# Side-chain swaps in a nanobody designed against FtsK

The target is the DNA translocase FtsK from Enterobacterales.

Target sequence: MKRVAPQPENYDLQDDKLYPDAVQFVQTSGRATISGLQRHFRIGYNRAAHLIEAMERKGVVSAPTHDGTRTVIGEVVQ

Starting nanobody, numbered sequentially rather than by an antibody scheme: EVQLVESGGRLVRTGGSLRLSCAASGLTSPNSFDSWFRQAPGKEREVVADIEYASGETYHADFVKGRFTISRDNAKNTVYLQMNSLKPEDTAVYYCARIEDRGWVDKEHWGQGTQVTVSS

Backbone model:
């Protein structure tokens, strides 16, 4: 079954391992910004942008408004 | 208001080196990042490197790692991009940006760009 497929040696990973933690941070803080992720996780712009875009695709955060503001979709977890 | 002025872009040969400068005016927020982006004709703008103002930590895109280095001179309020081992695919307009975290939105300040052309 597909669960026996080898770990792809990380260079073929499709999801960032930080994704669950990033979702929790955004849902807890309400801060859905690239720079917020960068400061909290100590990561570069590109990785933070990919995380926020993945959250948008999966319905965790909204698309950005005209001024770049995103909102957390659904319940803010404490 | 923050204003950013890039300089240093020019024509260089493959394998050459170039240093870009970004002179900033205005106050710097401790929650800010200074970044270099680039945009080649017909392509989307992409991040090259960024540096966190408060910590001095730097980040570089994988496609430039080992070749480009971002740095900052706090006394001159200036950010640099040292570019070595240049390739034709590095040809682009390079933009300096300052990105300030305002909590629920990033406030972005952009320079006008400086053209880098790498010839074979």
């Amino acid at each position: 079954m597909k669960r026996v497929a080898p770990q792809p040696e990380n260079y073929d990973l499709q999801d960032d391992k930080l994704y669950p933690d990033a979702v929790q941070f955004v849902q807890t803080s309400g801060r859905a910004t690239i720079s917020g992720l960068q400061r909290h996780f100590r990561i570069g712009y590109n990785r933070a942008a990919h995380l926020i875009e993945a959250m948008e695709r999966k319905g965790v955060v909204s698309a950005p408004t005209h001024d770049g503001t995103r909102t957390v979709i659904g319940e803010v977890v404490q | 208001e923050v204003q950013l002025v890039e300089s240093g872009g020019r024509l260089v040969r493959t394998g050459g080196s170039l240093r870009l400068s970004c002179a900033a005016s205005g106050l710097t927020s401790p929650n800010s990042f200074d970044s270099w982006f680039r945009q080649a004709p017909g392509k989307e703008r992409e991040v090259v490197a960024d540096i966190e103002y408060a910590s001095g930590e730097t980040y570089h895109a994988d496609f430039v790692k080992g070749r480009f280095t971002i740095s900052r001179d706090n006394a001159k309020n200036t950010v640099y991009l040292q570019m070595n081992s240049l390739k034709p695919e590095d040809t682009a307009v390079y933009y300096c940006a300052r990105i300030e975290d305002r909590g629920w939105v990033d406030k972005e300040h952009w320079g006008q760009g400086t053209q880098v052309t790498v010839s074979s």

All structures and outcomes below are computational predictions for the binding interface, not measurements.

## 1. F33D

The F33D variant, altered in CDR1, is predicted to be a worse binder than the starting design, which remains the running best. Phe33 rests against Ser35, Gln38 and Arg39 on a target helix, whereas the Asp33 candidate cannot be placed reliably. A small carboxylate probably cannot replace the ring's broad packing surface, even with an arginine nearby.

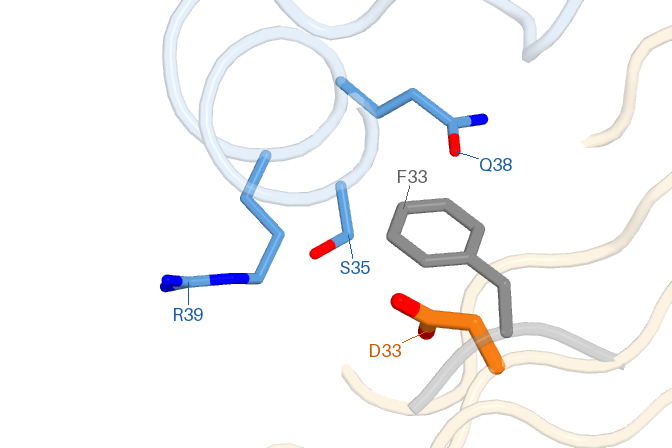
F33D laid onto the earlier pose beside target Ser35, Gln38 and Arg39, with the old side chain gray, the new one orange and target residues blue. Only one of the repeated predictions is pictured each time, with dashes for its possible hydrogen bonds; the text counts only contacts that most of the models share.

## 2. D50Q

With D50Q in CDR2, the predicted strength of binding grows, and this candidate becomes the running best. Asp50 hydrogen-bonds to target Gln38 and the backbone of target Tyr45. Gln50 keeps the first bond and trades the second for packing against Tyr45, which its longer, neutral side chain may suit. Elsewhere, binder Asp106 gains contact with target Thr33, and binder Tyr59 loses its hydrogen bond to the backbone of target Arg42.

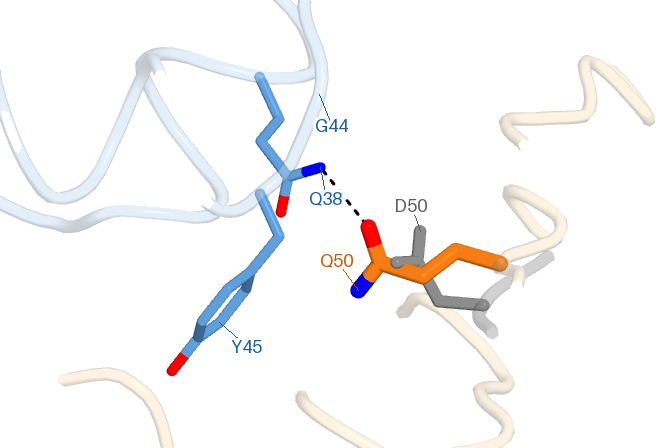
D50Q beside target Gln38, Gly44 and Tyr45.

## 3. N31D and E108Y

Pairing N31D in CDR1 with E108Y in CDR3 seems to help predicted binding, and both swaps are carried forward. Like Asn31, Asp31 lies against target Arg39, but it adds a hydrogen bond through its own backbone. Glu108 has no steady partner, while Tyr108 hydrogen-bonds to target Tyr45. Binder Asp101 also gains a bond to target Ser35. Neither swap is tried alone, so the credit cannot be divided.

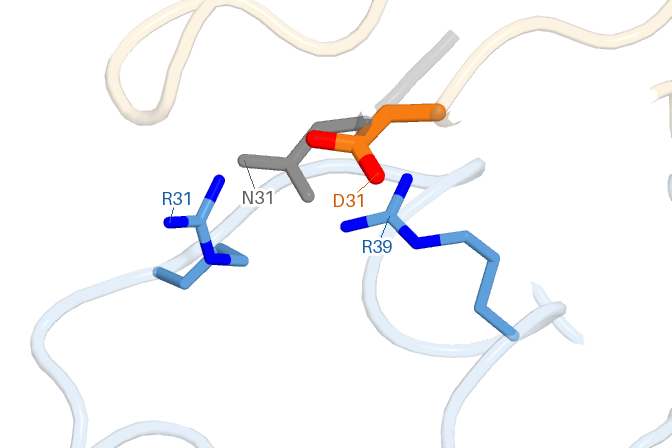
N31D beside target Arg31 and Arg39.

## 4. Q50D

The Q50D reversion is modelled as a worse binder than the running best. Asp50 recovers its bond to the backbone of target Tyr45 but gives up packing against that residue. Among other shifts, binder Tyr59 regains its backbone bond, while binder Glu52 and Asp101 lose contacts. Glutamine is thus preferred in both backgrounds, which suggests that its fit matters more than these backbone bonds.

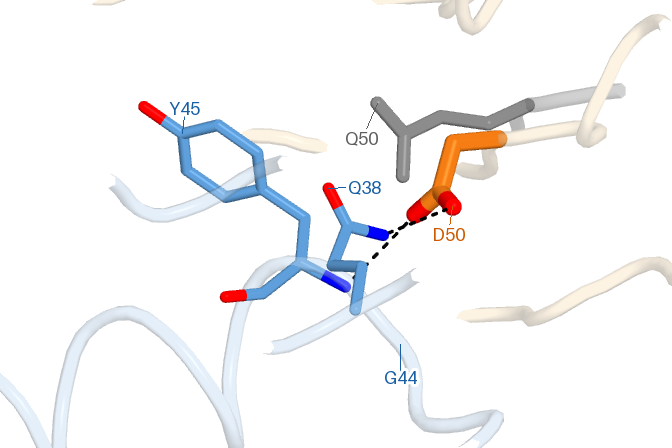
Q50D beside target Gln38, Gly44 and Tyr45.

## 5. D106S

For the CDR3 swap D106S, the computed strength of binding shrinks sharply. Asp106 touches target Thr33, hydrogen-bonds to the backbone of target Ile34 and Ser35, and bonds to the Ser35 side chain. The serine candidate yields no trustworthy arrangement. Carboxylates suit the exposed backbone amides at the start of a helix, and serine is probably too short, besides being uncharged, to fill that role.

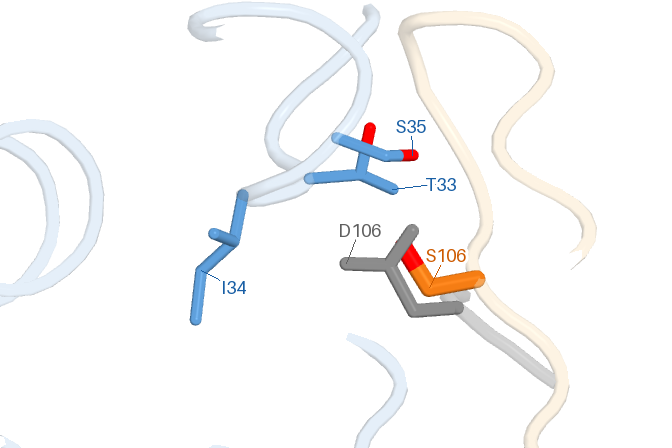
D106S laid onto the earlier pose beside target Thr33, Ile34 and Ser35.

## 6. D101Q

The D101Q swap in CDR3 is predicted to hurt. Asp101 forms salt bridges with target Arg31 and Arg39 and hydrogen-bonds to target Thr33, Ser35 and the Gly36 backbone. Gln101 keeps those hydrogen bonds and adds one to Arg39, but forms neither salt bridge. The missing negative charge is the likeliest cause, although binder Trp104 also loses contact with target Thr69.

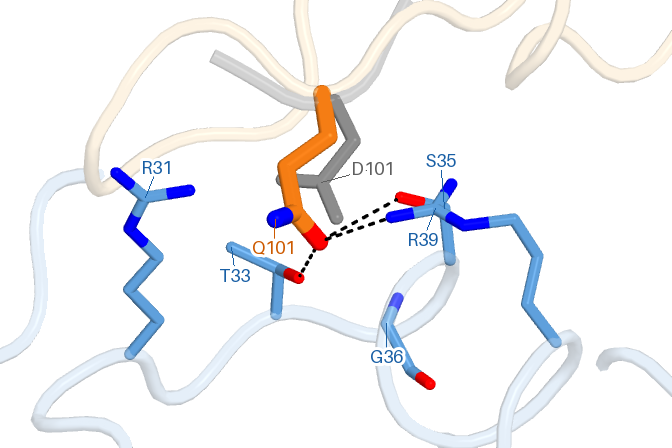
D101Q among target Arg31, Thr33, Ser35, Gly36 and Arg39.

## 7. D101L and W104R

The candidate carrying D101L and W104R, both in CDR3, is expected to bind less well than the running best. Leu101 only leans on target Thr33, with none of the aspartate's salt bridges or hydrogen bonds. Trp104 contacts target Thr69, whereas Arg104 meets target Gly30 in a different loop. The lost polar network is a plausible cause, but the two swaps cannot be separated.

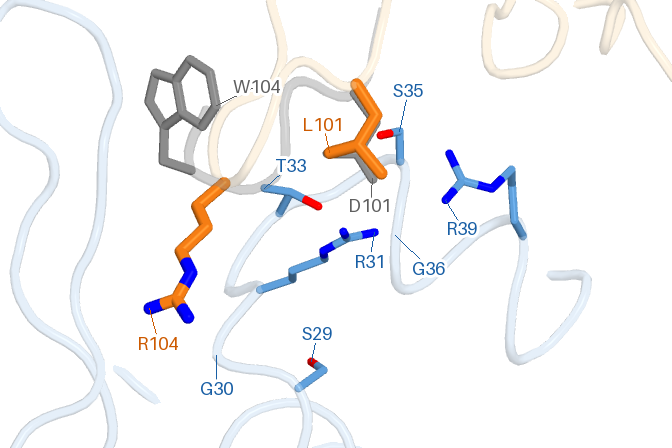
D101L and W104R near target Gly30, Arg31, Thr33, Ser35 and Arg39.

## 8. D101W

With D101W, predicted binding weakens greatly. The model finds no dependable placement, so the new contacts are unknown. A bulky, neutral indole is presumably a poor match for the polar site that binder Asp101 occupies between target Arg31 and Arg39.

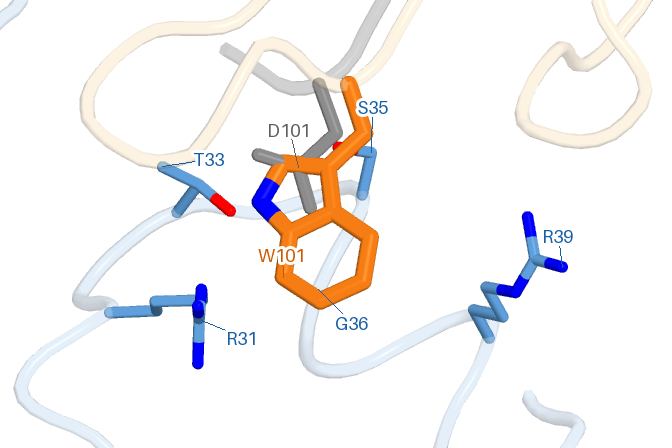
D101W among target Arg31, Thr33, Ser35, Gly36 and Arg39.

## 9. Q50H

The Q50H swap in CDR2 seems to hurt modelled binding badly. Gln50 bonds to target Gln38 while resting against target Tyr45, but the histidine complex is too uncertain to read. Histidine can also form hydrogen bonds, though its rigid ring may not reproduce the geometry of a flexible amide side chain.

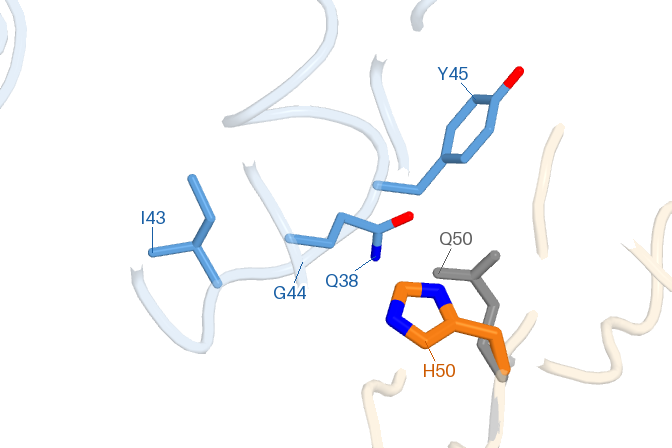
Q50H laid onto the earlier pose beside target Gln38, Ile43, Gly44 and Tyr45.

## 10. F33H

The F33H variant is predicted to be a far worse binder than the running best. No reliable pose shows whether His33 keeps the phenylalanine's contacts with target Ser35, Gln38 and Arg39. Taken with F33D, the result suggests that this helix face prefers a nonpolar ring to a smaller, polar group.

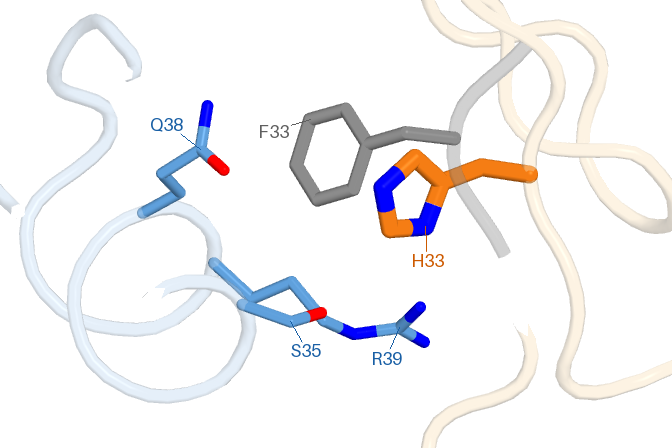
F33H beside target Ser35, Gln38 and Arg39.

## 11. Q50Y

For Q50Y, the expected strength of binding falls steeply. The candidate has no well-defined position on the target, so contacts cannot explain the drop. Tyrosine may be too large for the space that Gln50 fills beside target Gln38 and Tyr45.

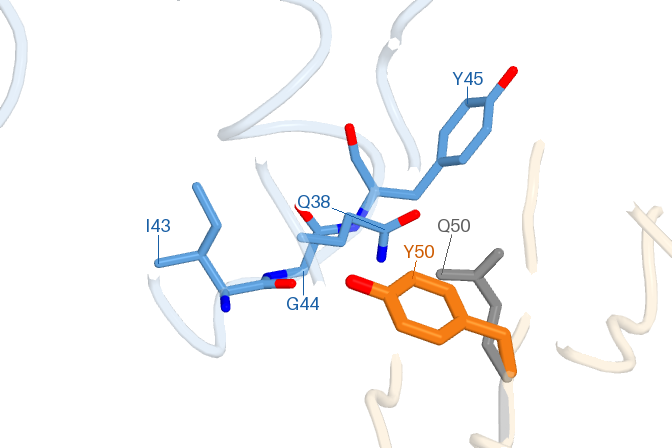
Q50Y laid onto the earlier pose beside target Gln38, Ile43, Gly44 and Tyr45.

## 12. Q50S

The Q50S swap is computed to do severe harm, and the pose is again uncertain. Serine is probably too short to engage both target Gln38 and Tyr45. Since this small residue and both rings fare poorly, binder position 50 appears to need a particular reach and shape.

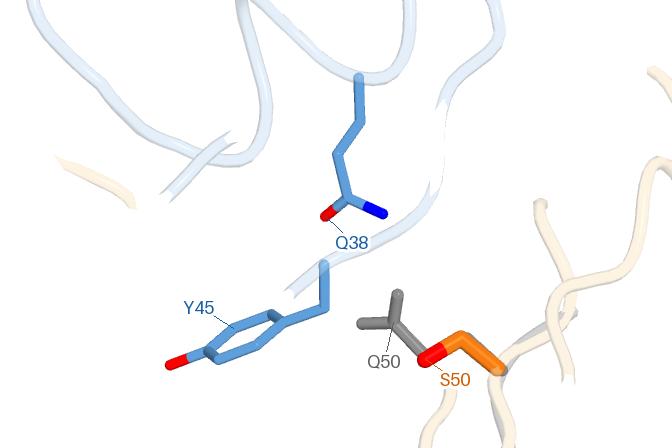
Q50S laid onto the earlier pose beside target Gln38 and Tyr45.

## 13. V105R

The CDR3 variant V105R is predicted to be a better binder than the running best, and replaces it. Val105 sits against Gly68 and Thr69 in a target loop. Arg105 instead lies along target Asp67 and hydrogen-bonds to its backbone. The longer reach and positive charge may suit this acidic spot, although no salt bridge is modelled. Binder Asp106 also gains contact with target Ile34, while binder Asp101 loses its bond to target Ser35.

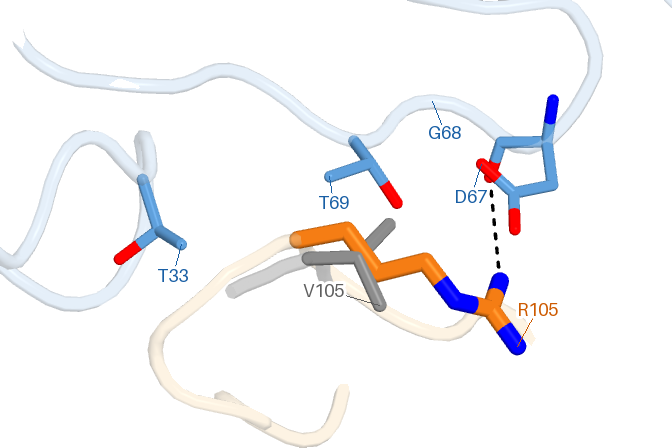
V105R beside target Thr33, Asp67, Gly68 and Thr69.

## 14. Y59V

With Y59V in CDR2, the predicted strength of binding shrinks. Tyr59 spans target loop residues Arg42, Ile43 and Gly44, whereas Val59 only grazes Gly44. Binder Glu57 also loses its packing against Arg42. Valine seems too short to cover the loop as the flat ring does.

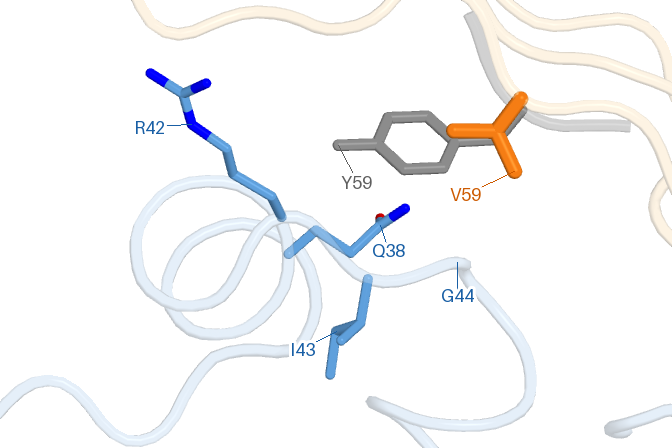
Y59V beside target Gln38, Arg42, Ile43 and Gly44.

## 15. F33Y and E57K

Combining F33Y in CDR1 with E57K in CDR2 appears to hurt computed binding. Tyr33 still rests on target Ser35 and Gln38, but exchanges packing against target Arg39 for a bond to its backbone. Glu57 forms a salt bridge with target Arg42, which Lys57 scarcely reaches. Binder Glu52, Asp101 and Asp106 lose some packing as well. Repulsion between lysine and arginine is plausible, but either swap could contribute.

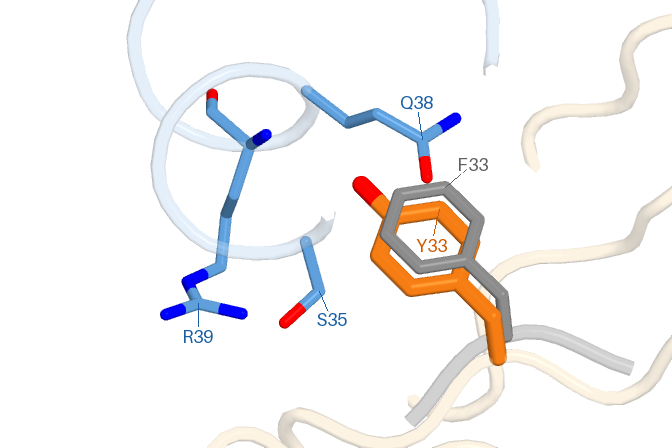
F33Y beside target Ser35, Gln38 and Arg39.

## 16. F33W and D101E

The candidate with F33W and D101E is modelled as a much worse binder than the running best. Of the phenylalanine's partners, Trp33 retains only target Gln38. Glu101 keeps the salt bridges to target Arg31 and Arg39, but loses packing against them and the bond to the target's Gly36 backbone. Binder Glu52 trades packing for a salt bridge with Arg39. Enlarging both side chains may disturb the fit along the helix, though neither swap is isolated and the contacts do not fully explain so large a drop.

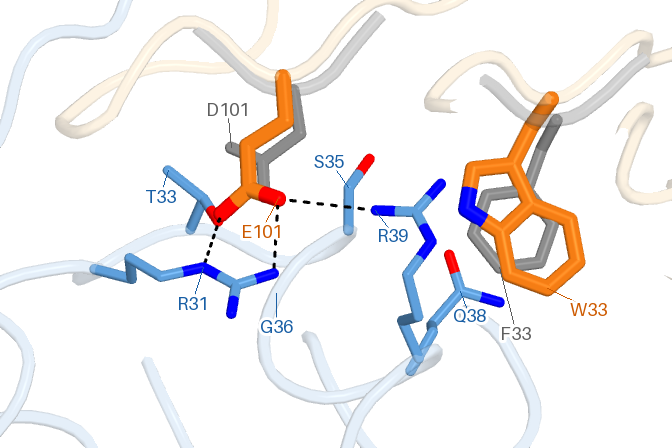
F33W and D101E among target Arg31, Thr33, Ser35, Gly36, Gln38 and Arg39.

## The overall best design

Candidate 13 ranks highest and carries N31D, D50Q, V105R and E108Y. It is predicted to bind far better than the starting design, with moderate confidence in the modelled interface.

Final sequence: EVQLVESGGRLVRTGGSLRLSCAASGLTSPDSFDSWFRQAPGKEREVVAQIEYASGETYHADFVKGRFTISRDNAKNTVYLQMNSLKPEDTAVYYCARIEDRGWRDKYHWGQGTQVTVSS

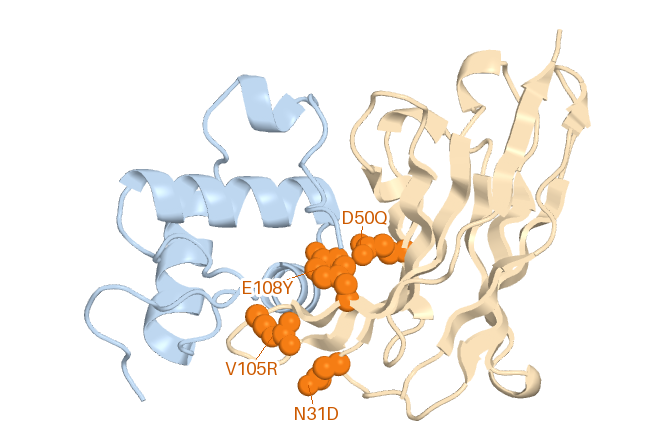
The whole final complex, with the target pale blue, the binder pale orange and side chains that differ from the start as orange spheres.

## What FtsK wants from a binder

The predictions favor short acidic side chains in CDR3 around the target helix that begins at Ile34. Binder Asp106 bonds to its backbone, and binder Asp101 bridges target Arg31 and Arg39. They also favor a nonpolar ring, Phe33, against that helix, and a flexible amide, Gln50, between target Gln38 and Tyr45.

Around this core, the preferred binder covers the target's Arg42 to Gly44 loop with aromatic Tyr59, pairs acidic Glu57 with Arg42, and reaches target Asp67 with a long hydrogen-bond donor, Arg105. Binder Asp31 and Tyr108 are supported only as a pair, and Glu57 and Trp104 are never varied alone.

The predictions argue against removing the charge at binder position 101 or 106, placing a smaller polar residue at 33, using a ring or a shorter side chain at 50, or shrinking 59 to valine. Enlarging 33 and 101 together is also disfavored, even when their aromatic and acidic characters are kept.